The target is 2-heptaprenyl-1,4-naphthoquinone methyltransferase from Eubacteriales, possibly a single domain of it.

Target sequence: MIFNIVNHLVKGSTDNIPLSDDSIDIVLASLILHEVQPLSRTMRQINRVLKENGQLLCLEYEKSEGAMDGPPLHIRVPSSVMEQELEKAGLNVTQKVFFRDNLYVITAKK

Starting nanobody, numbered sequentially along the chain: QVQLQESGGGLVQAGGSLRLSCAASGSISDMNAMGWYRQAPGKQREFVAISIAGVTNYAGSVKGRFTISRDNAKNTVYLQMNSLEPEDTAVYYCNVVKSAQLYWGQGTQVTVSA

Co-folded model of the target and the binder:
């Protein structure tokens, strides 16, 4: 499930987001991208629906030992891998910020 | 359920400043995105600013002039708008993303005169 702050919530598979090309200013992917497979297909769909200069904001738990909150360690996506997947999909990473001991936010621009 | 109430809109001359506030009911944490959007007459609603987890992001048209901030203890998000231009005239809406839901306020009018 992907949240679209501008228009409406999108439920179901992220393999084919039911939105027009170049229609969305910002995509918020909060605590969801660790649940999708393959991540690359979802990233291509996000890139497709974003307008030129549109942005993705991704919030996830870092893949670090000792974390008490969040999903099981083995399904977490390391921040370095998330950054690589964004770049592969043609999104330009603009910020990578860590907060609390175990979370990261990555922003990227189309 | 989250209820949102914007305030602080009004009429201002170009070059002036306004500060918008949006108070949310219920429990909102720093992991819940809060943001500002605007809709000018005859146009689609467009993104202005978002705040989540201490990270802020802005639409290109307002970057450097607008600042989003929030007070999590008060469940309130702010938009400081400086160097206002007539093209900033719109109804400004705040929103919150919580529990896979989008919550919107009713909006506050900002009118910037030449």

All structures and binding effects described here came from computation rather than measurement.

The first round tried A33Q in the binder's CDR1, where alanine only grazed target L28. Predicted affinity was far lower, and the starting design remained the incumbent. The variant could not be placed on the target with confidence, so its contacts are unknown. A long, polar glutamine may fit poorly beside that leucine.

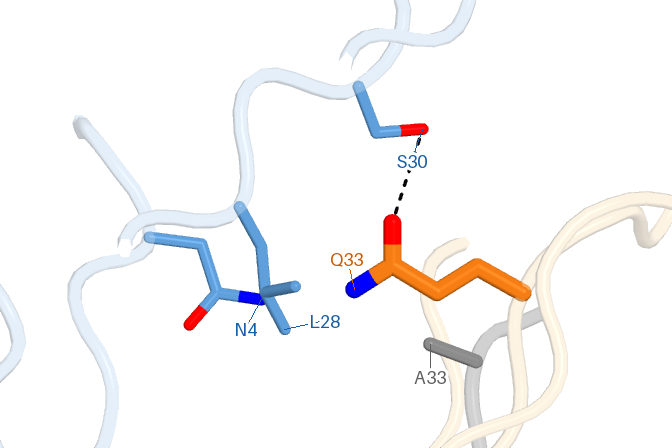
A33Q near target N4, L28 and S30, with the old side chain gray, the new one orange and target residues blue, as in all close-ups. Throughout, dashed lines are the polar contacts of just the one model drawn; some don't hold up in repeat predictions, and the text doesn't count them.

Next came I50N in CDR2, replacing an isoleucine that rested against target I26. The predicted effect was strongly negative. Again no reliable pose emerged. Asparagine's amide needs hydrogen-bond partners, which a hydrocarbon neighbor cannot supply, so the change probably undermined a hydrophobic contact.

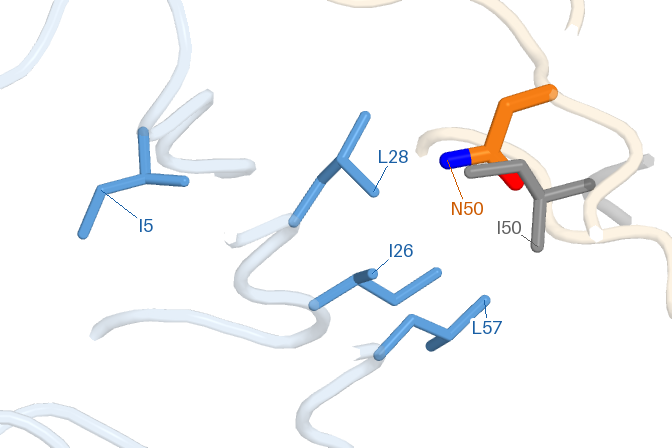
I50N beside target I5, I26, L28 and L57.

V55I lengthened a CDR2 valine that lay against the target's strand residues V97 and V105. This variant was inferior by the score. Isoleucine kept both partners, but the neighboring binder T56 lost its backbone hydrogen bond to target Q95. The extra carbon may have nudged the loop out of position.

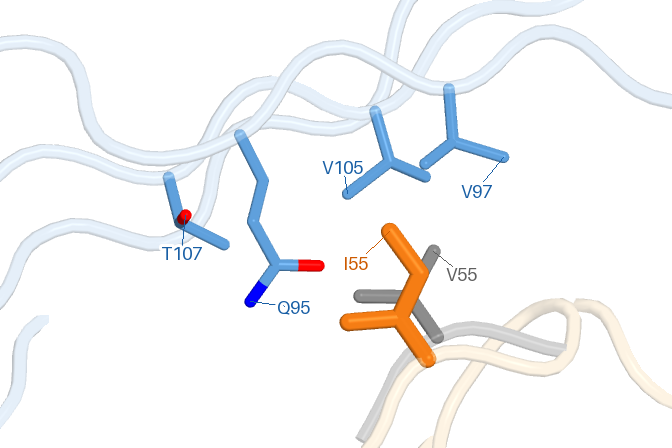
V55I with target Q95, V97, V105 and T107.

The following round combined T56Y/Y58R, at CDR2 residues that made backbone hydrogen bonds to target Q95 and Q55, respectively. The pair was expected to reduce affinity. Y56 lay against target L57, V105 and T107 but lacked the Q95 bond, while R58 still hydrogen-bonded to Q55, and binder I50 reached target L57. The added packing apparently did not make up for the altered backbone bonding, though neither change was tested alone.

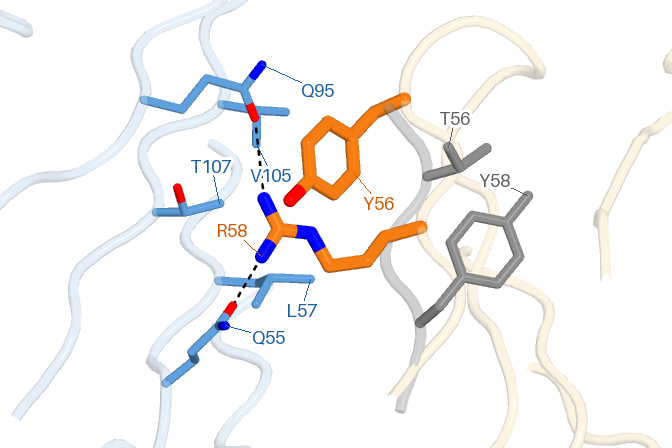
T56Y/Y58R among target Q55, L57, Q95, V105 and T107, with the old binder laid onto the new pose.

A53V enlarged a CDR2 alanine that touched target F99. Predicted affinity was higher, and this design became the incumbent. Valine retained the contact, and binder V55 now met F99 as well. Slightly more hydrocarbon may have suited the aromatic ring in this setting.

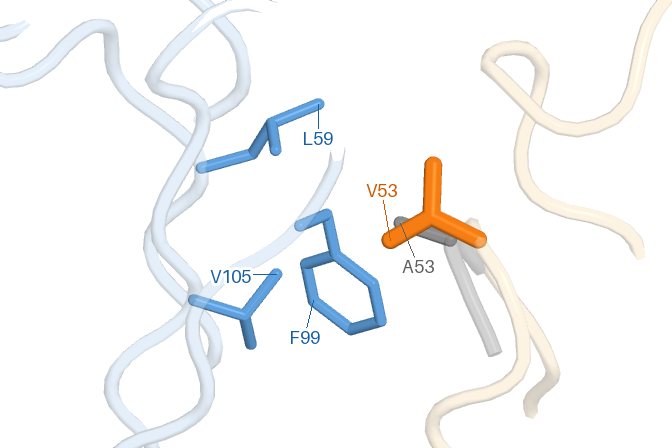
A53V next to target L59, F99 and V105.

In CDR3, L102P replaced a leucine in contact with target L9. The predicted effect was positive, so the proline was carried forward with V53. It touched the same L9, and the contacts therefore do not explain the gain. Proline restricts the backbone and might have steadied the loop.

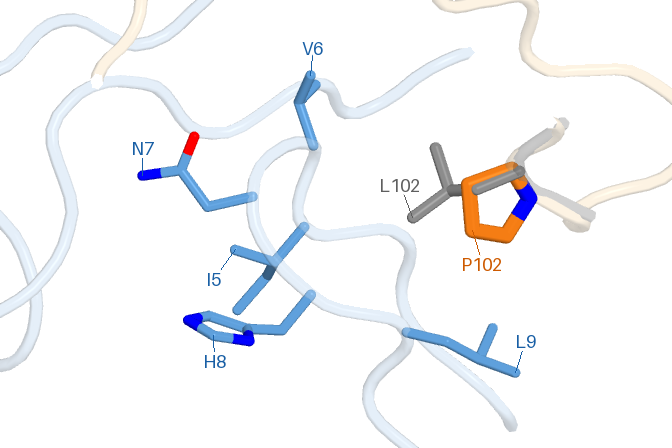
L102P alongside target I5, V6, N7, H8 and L9.

I52V shortened the CDR2 side chain that leaned on target L57. Predicted affinity fell below the incumbent's. Valine still reached L57, but with one carbon fewer it probably covered that hydrophobic strand surface less fully.

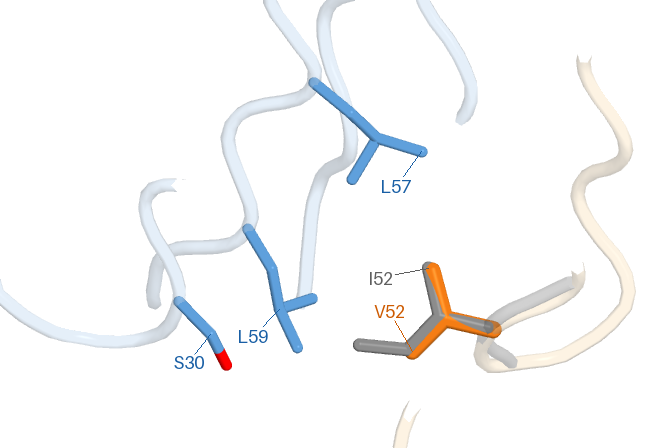
I52V facing target S30, L57 and L59.

The next round made V55I/N57R. Binder V55 then touched target V97, F99 and V105, and binder N57 hydrogen-bonded to target Q55. The combination was inferior by the score. Isoleucine kept the valine's partners, and arginine held the Q55 bond while also touching target T107. However, the backbone bond from binder T56 to target Q95 disappeared, as it had with V55I alone, suggesting that the isoleucine was at least part of the problem.

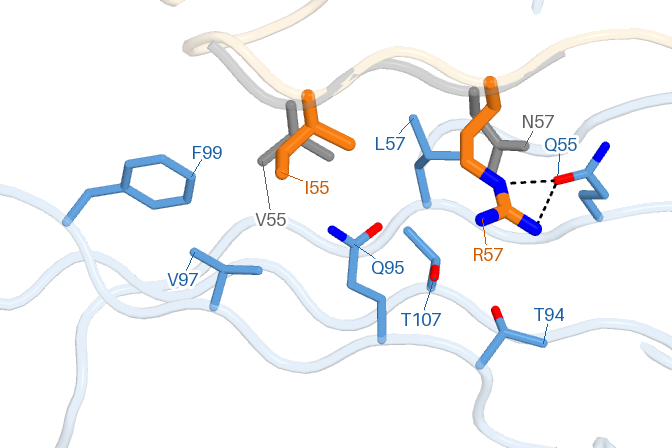
V55I/N57R amid target Q55, L57, T94, Q95, V97, F99 and T107.

I50F/V55L altered two hydrophobic CDR2 residues, the first resting on target I26 and the second on target V97, F99 and V105. Together they were expected to reduce affinity sharply. F50 added target L57, but L55 lost target V97. Binder F47, in the framework, gave up both its packing and its backbone hydrogen bond with target D25, and the T56 bond to target Q95 also vanished. The combined bulk plausibly pried the surfaces apart, although the blame cannot be divided.

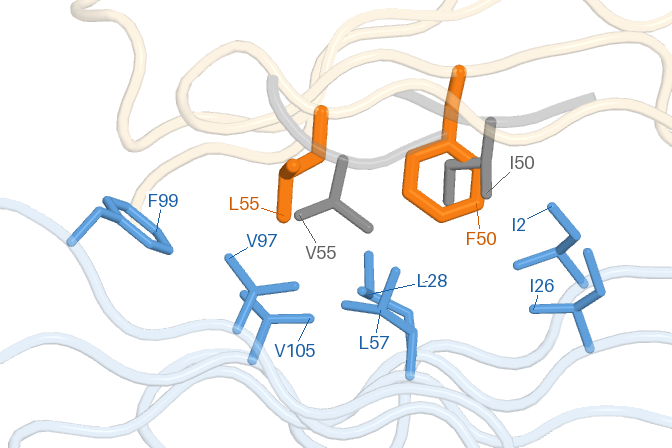
I50F/V55L with target I2, I26, L28, L57, V97, F99 and V105.

V53F put an aromatic ring where the binder's valine met target F99. The predicted effect was negative. Yet phenylalanine contacted target L59 and L103 in addition to F99, and binder A33 settled against target L28. These gains do not account for the outcome; the large ring may have fitted only with some strain.

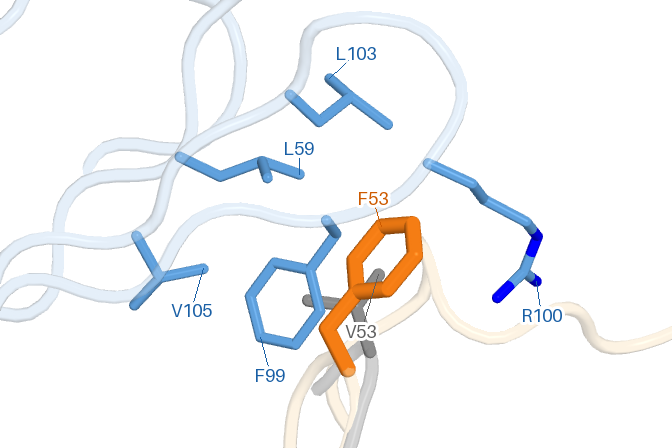
V53F among target L59, F99, R100, L103 and V105.

Another round paired D30Q/P102L. In the binder's CDR1, D30 formed a salt bridge with target loop residue R100, while P102 touched target L9. Predicted affinity was lower. Neutral Q30 found no lasting partner, and L102 contacted target H8 and L9. Losing the charge pair probably hurt, but the round also undid the earlier proline gain, so the aspartate's contribution was not isolated.

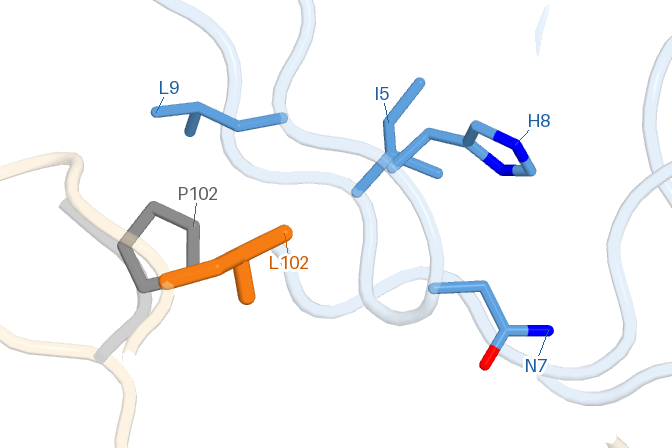
P102L near target I5, N7, H8 and L9.

I50S put serine in place of the binder isoleucine that lay on target I26. By the score, it was far inferior. Serine made no stable contact, binder F47 lost its backbone bond and packing with target D25, and binder V97 in CDR3 came away from target L28. Taken with the asparagine result, this suggests that a hydrophobic side chain at position 50 supports the surrounding interface.

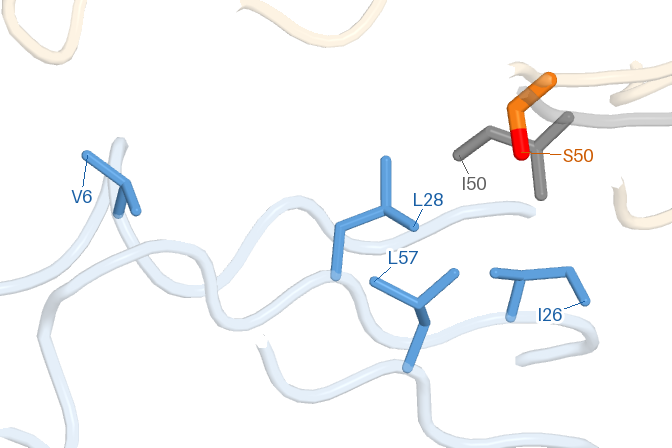
I50S opposite target V6, I26, L28 and L57.

I52L/N57S changed the CDR2 residues that touched target L57 and hydrogen-bonded to target Q55, respectively. The pair was expected to enhance affinity and joined V53 and P102 in the new incumbent. Leucine spanned target L57 and L59, whereas serine only brushed target Q55, Q95 and T107. Binder A33 also gained target L28, and binder I50 gained target L57. Closer hydrophobic packing is a likely reason, but either the leucine's shape or the room freed by serine could have allowed it.

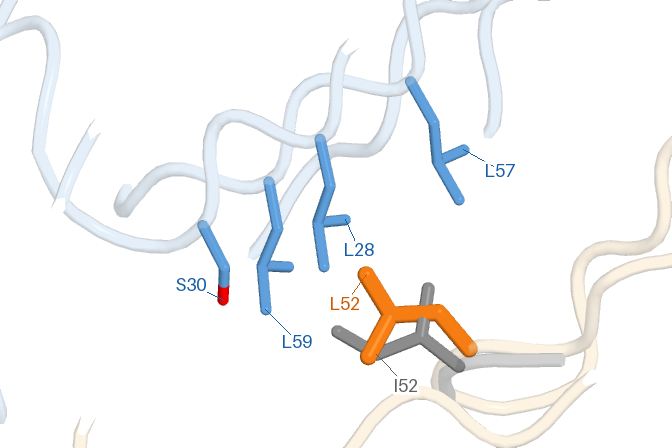
I52L against target L28, S30, L57 and L59.

D30E lengthened the binder's acidic partner for target R100. Predicted affinity was essentially unchanged, and the incumbent kept its aspartate. Glutamate formed the same salt bridge, presumably because the flexible arginine could accommodate either length.

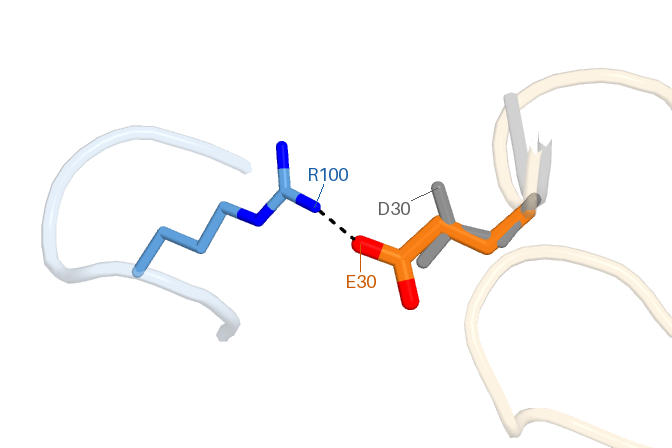
D30E and target R100.

S99G removed the side chain of a CDR3 serine that had no persistent contact with the target. The predicted effect was neutral, and the change was not kept. Glycine only skimmed target N4 and V6, so this position seemed to contribute little with either residue.

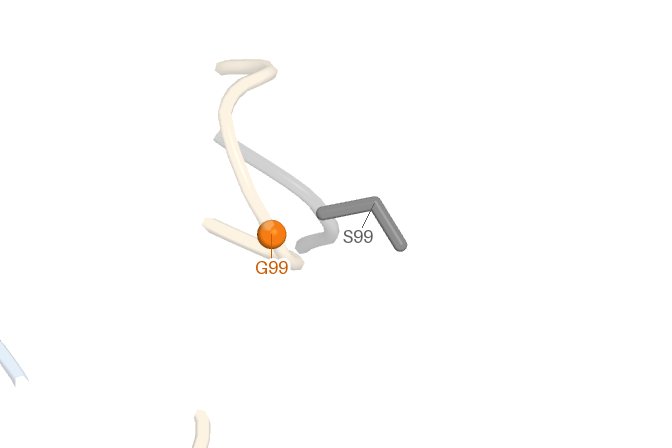
S99G, with no target residue close enough to be drawn.

V53A restored the original alanine where the binder's valine touched target F99. The two designs were about equal by the score, and valine stayed. Alanine still met F99, while binder M31 left target L59 for F99 and R100. The methionine may have compensated for the smaller side chain, which would make valine's earlier advantage dependent on its neighbors.

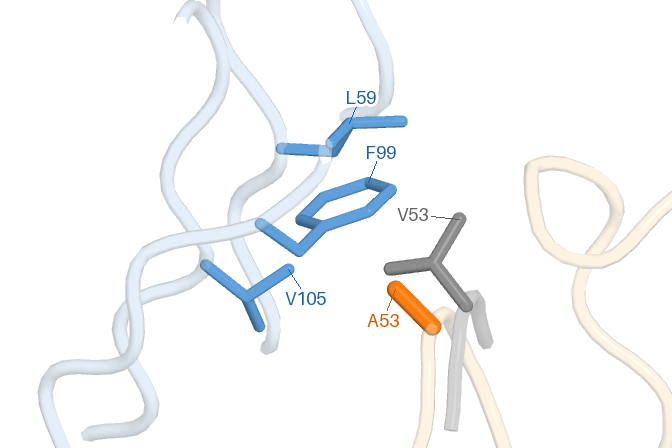
V53A beside target L59, F99 and V105.

A33D introduced a charge at the CDR1 alanine, which by now sat against target L28. Predicted affinity was lower. Aspartate kept that contact, but a carboxylate likely pays for shedding water beside a leucine. Like glutamine, it was both larger and more polar than alanine, so either property could be responsible.

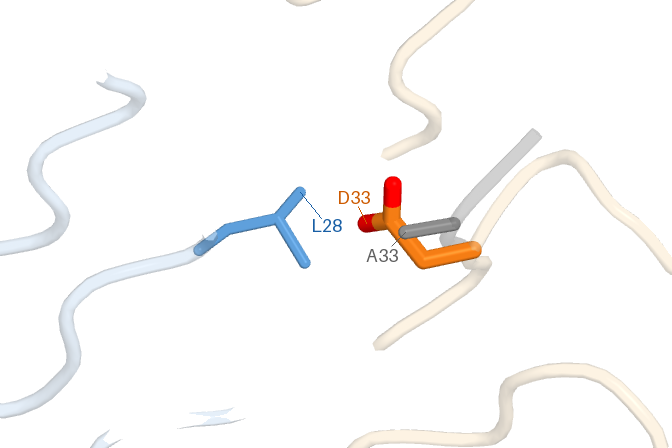
A33D next to target L28.

G54E added an acidic side chain at a CDR2 glycine with no regular target partner. The predicted effect was negligible, and the incumbent stood. Glutamate made only a glancing contact with target F99, and binder S57 gained a hydrogen bond to target Q55. The new charge probably remained mostly in water, and the extra bond brought no evident benefit.

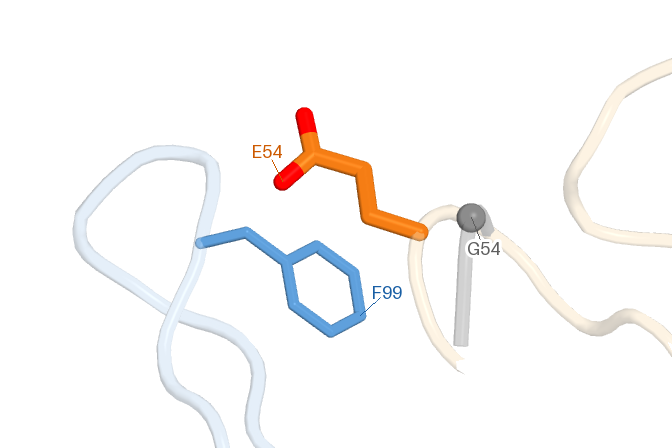
G54E near target F99.

V55A/S57R shrank the binder valine lying on target V97 and V105 and enlarged the serine that lightly touched target Q55, Q95 and T107. The predicted effect was severely negative. No dependable pose was found. Arginine at 57 had been accommodated in an earlier pose, so lost packing at 55 is a reasonable suspect, though the two changes were not separated.

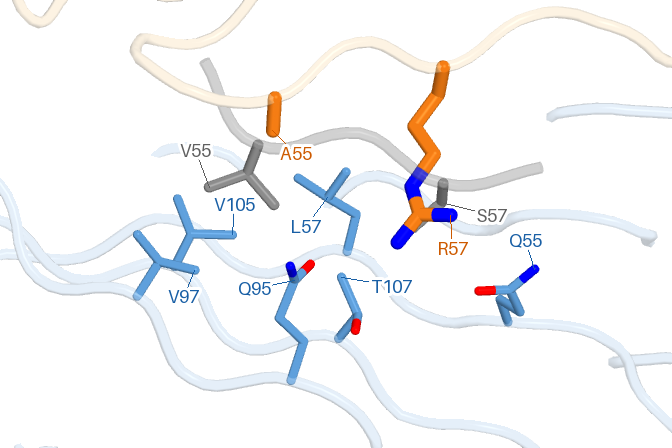
V55A/S57R with target Q55, L57, Q95, V97, V105 and T107.

The best design overall carried I52L/A53V/N57S/L102P. It had a confidently modelled interface and far higher predicted affinity than the starting nanobody.

Final sequence: QVQLQESGGGLVQAGGSLRLSCAASGSISDMNAMGWYRQAPGKQREFVAISLVGVTSYAGSVKGRFTISRDNAKNTVYLQMNSLEPEDTAVYYCNVVKSAQPYWGQGTQVTVSA

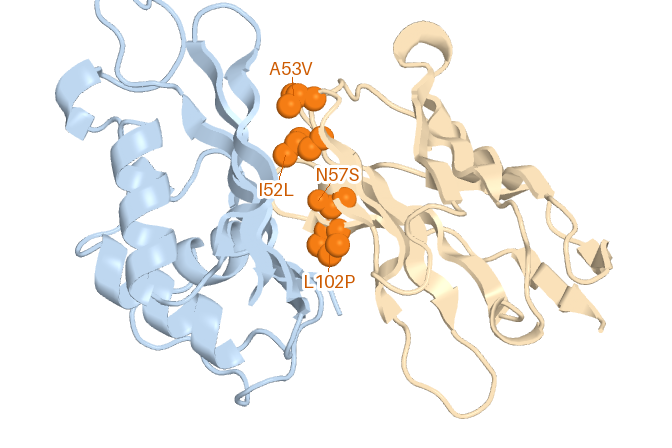
The whole final complex, with the target pale blue, the binder pale orange and side chains that differ from the start as orange spheres.

On this target, the predictions favored closely fitted aliphatic side chains against the hydrophobic strands, supplied mainly by CDR2. That meant binder I50 on target I26 and L57, L52 on target L57 and L59, a valine or alanine at 53 on target F99, and V55 on target V97 and V105. Binder A33 and V97 covered target L28, and binder M31 lay on target L59 and L103.

Around this core, the favored designs kept backbone hydrogen bonds from binder F47, T56 and Y58 to target D25, Q95 and Q55, respectively, and an acidic residue at binder position 30 for target R100. Proline was preferred at binder position 102, although it had no steady contact in the final model, and serine at 57 was supported only together with L52. Binder positions 54 and 99 tolerated the changes tried.

The predictions argued against polar residues at binder position 50, larger polar ones at 33, shortening 52 to valine and placing phenylalanine at 53. Every design that replaced V55 also fared worse. Extra contacts were not favored when they came at the expense of the backbone hydrogen bonds.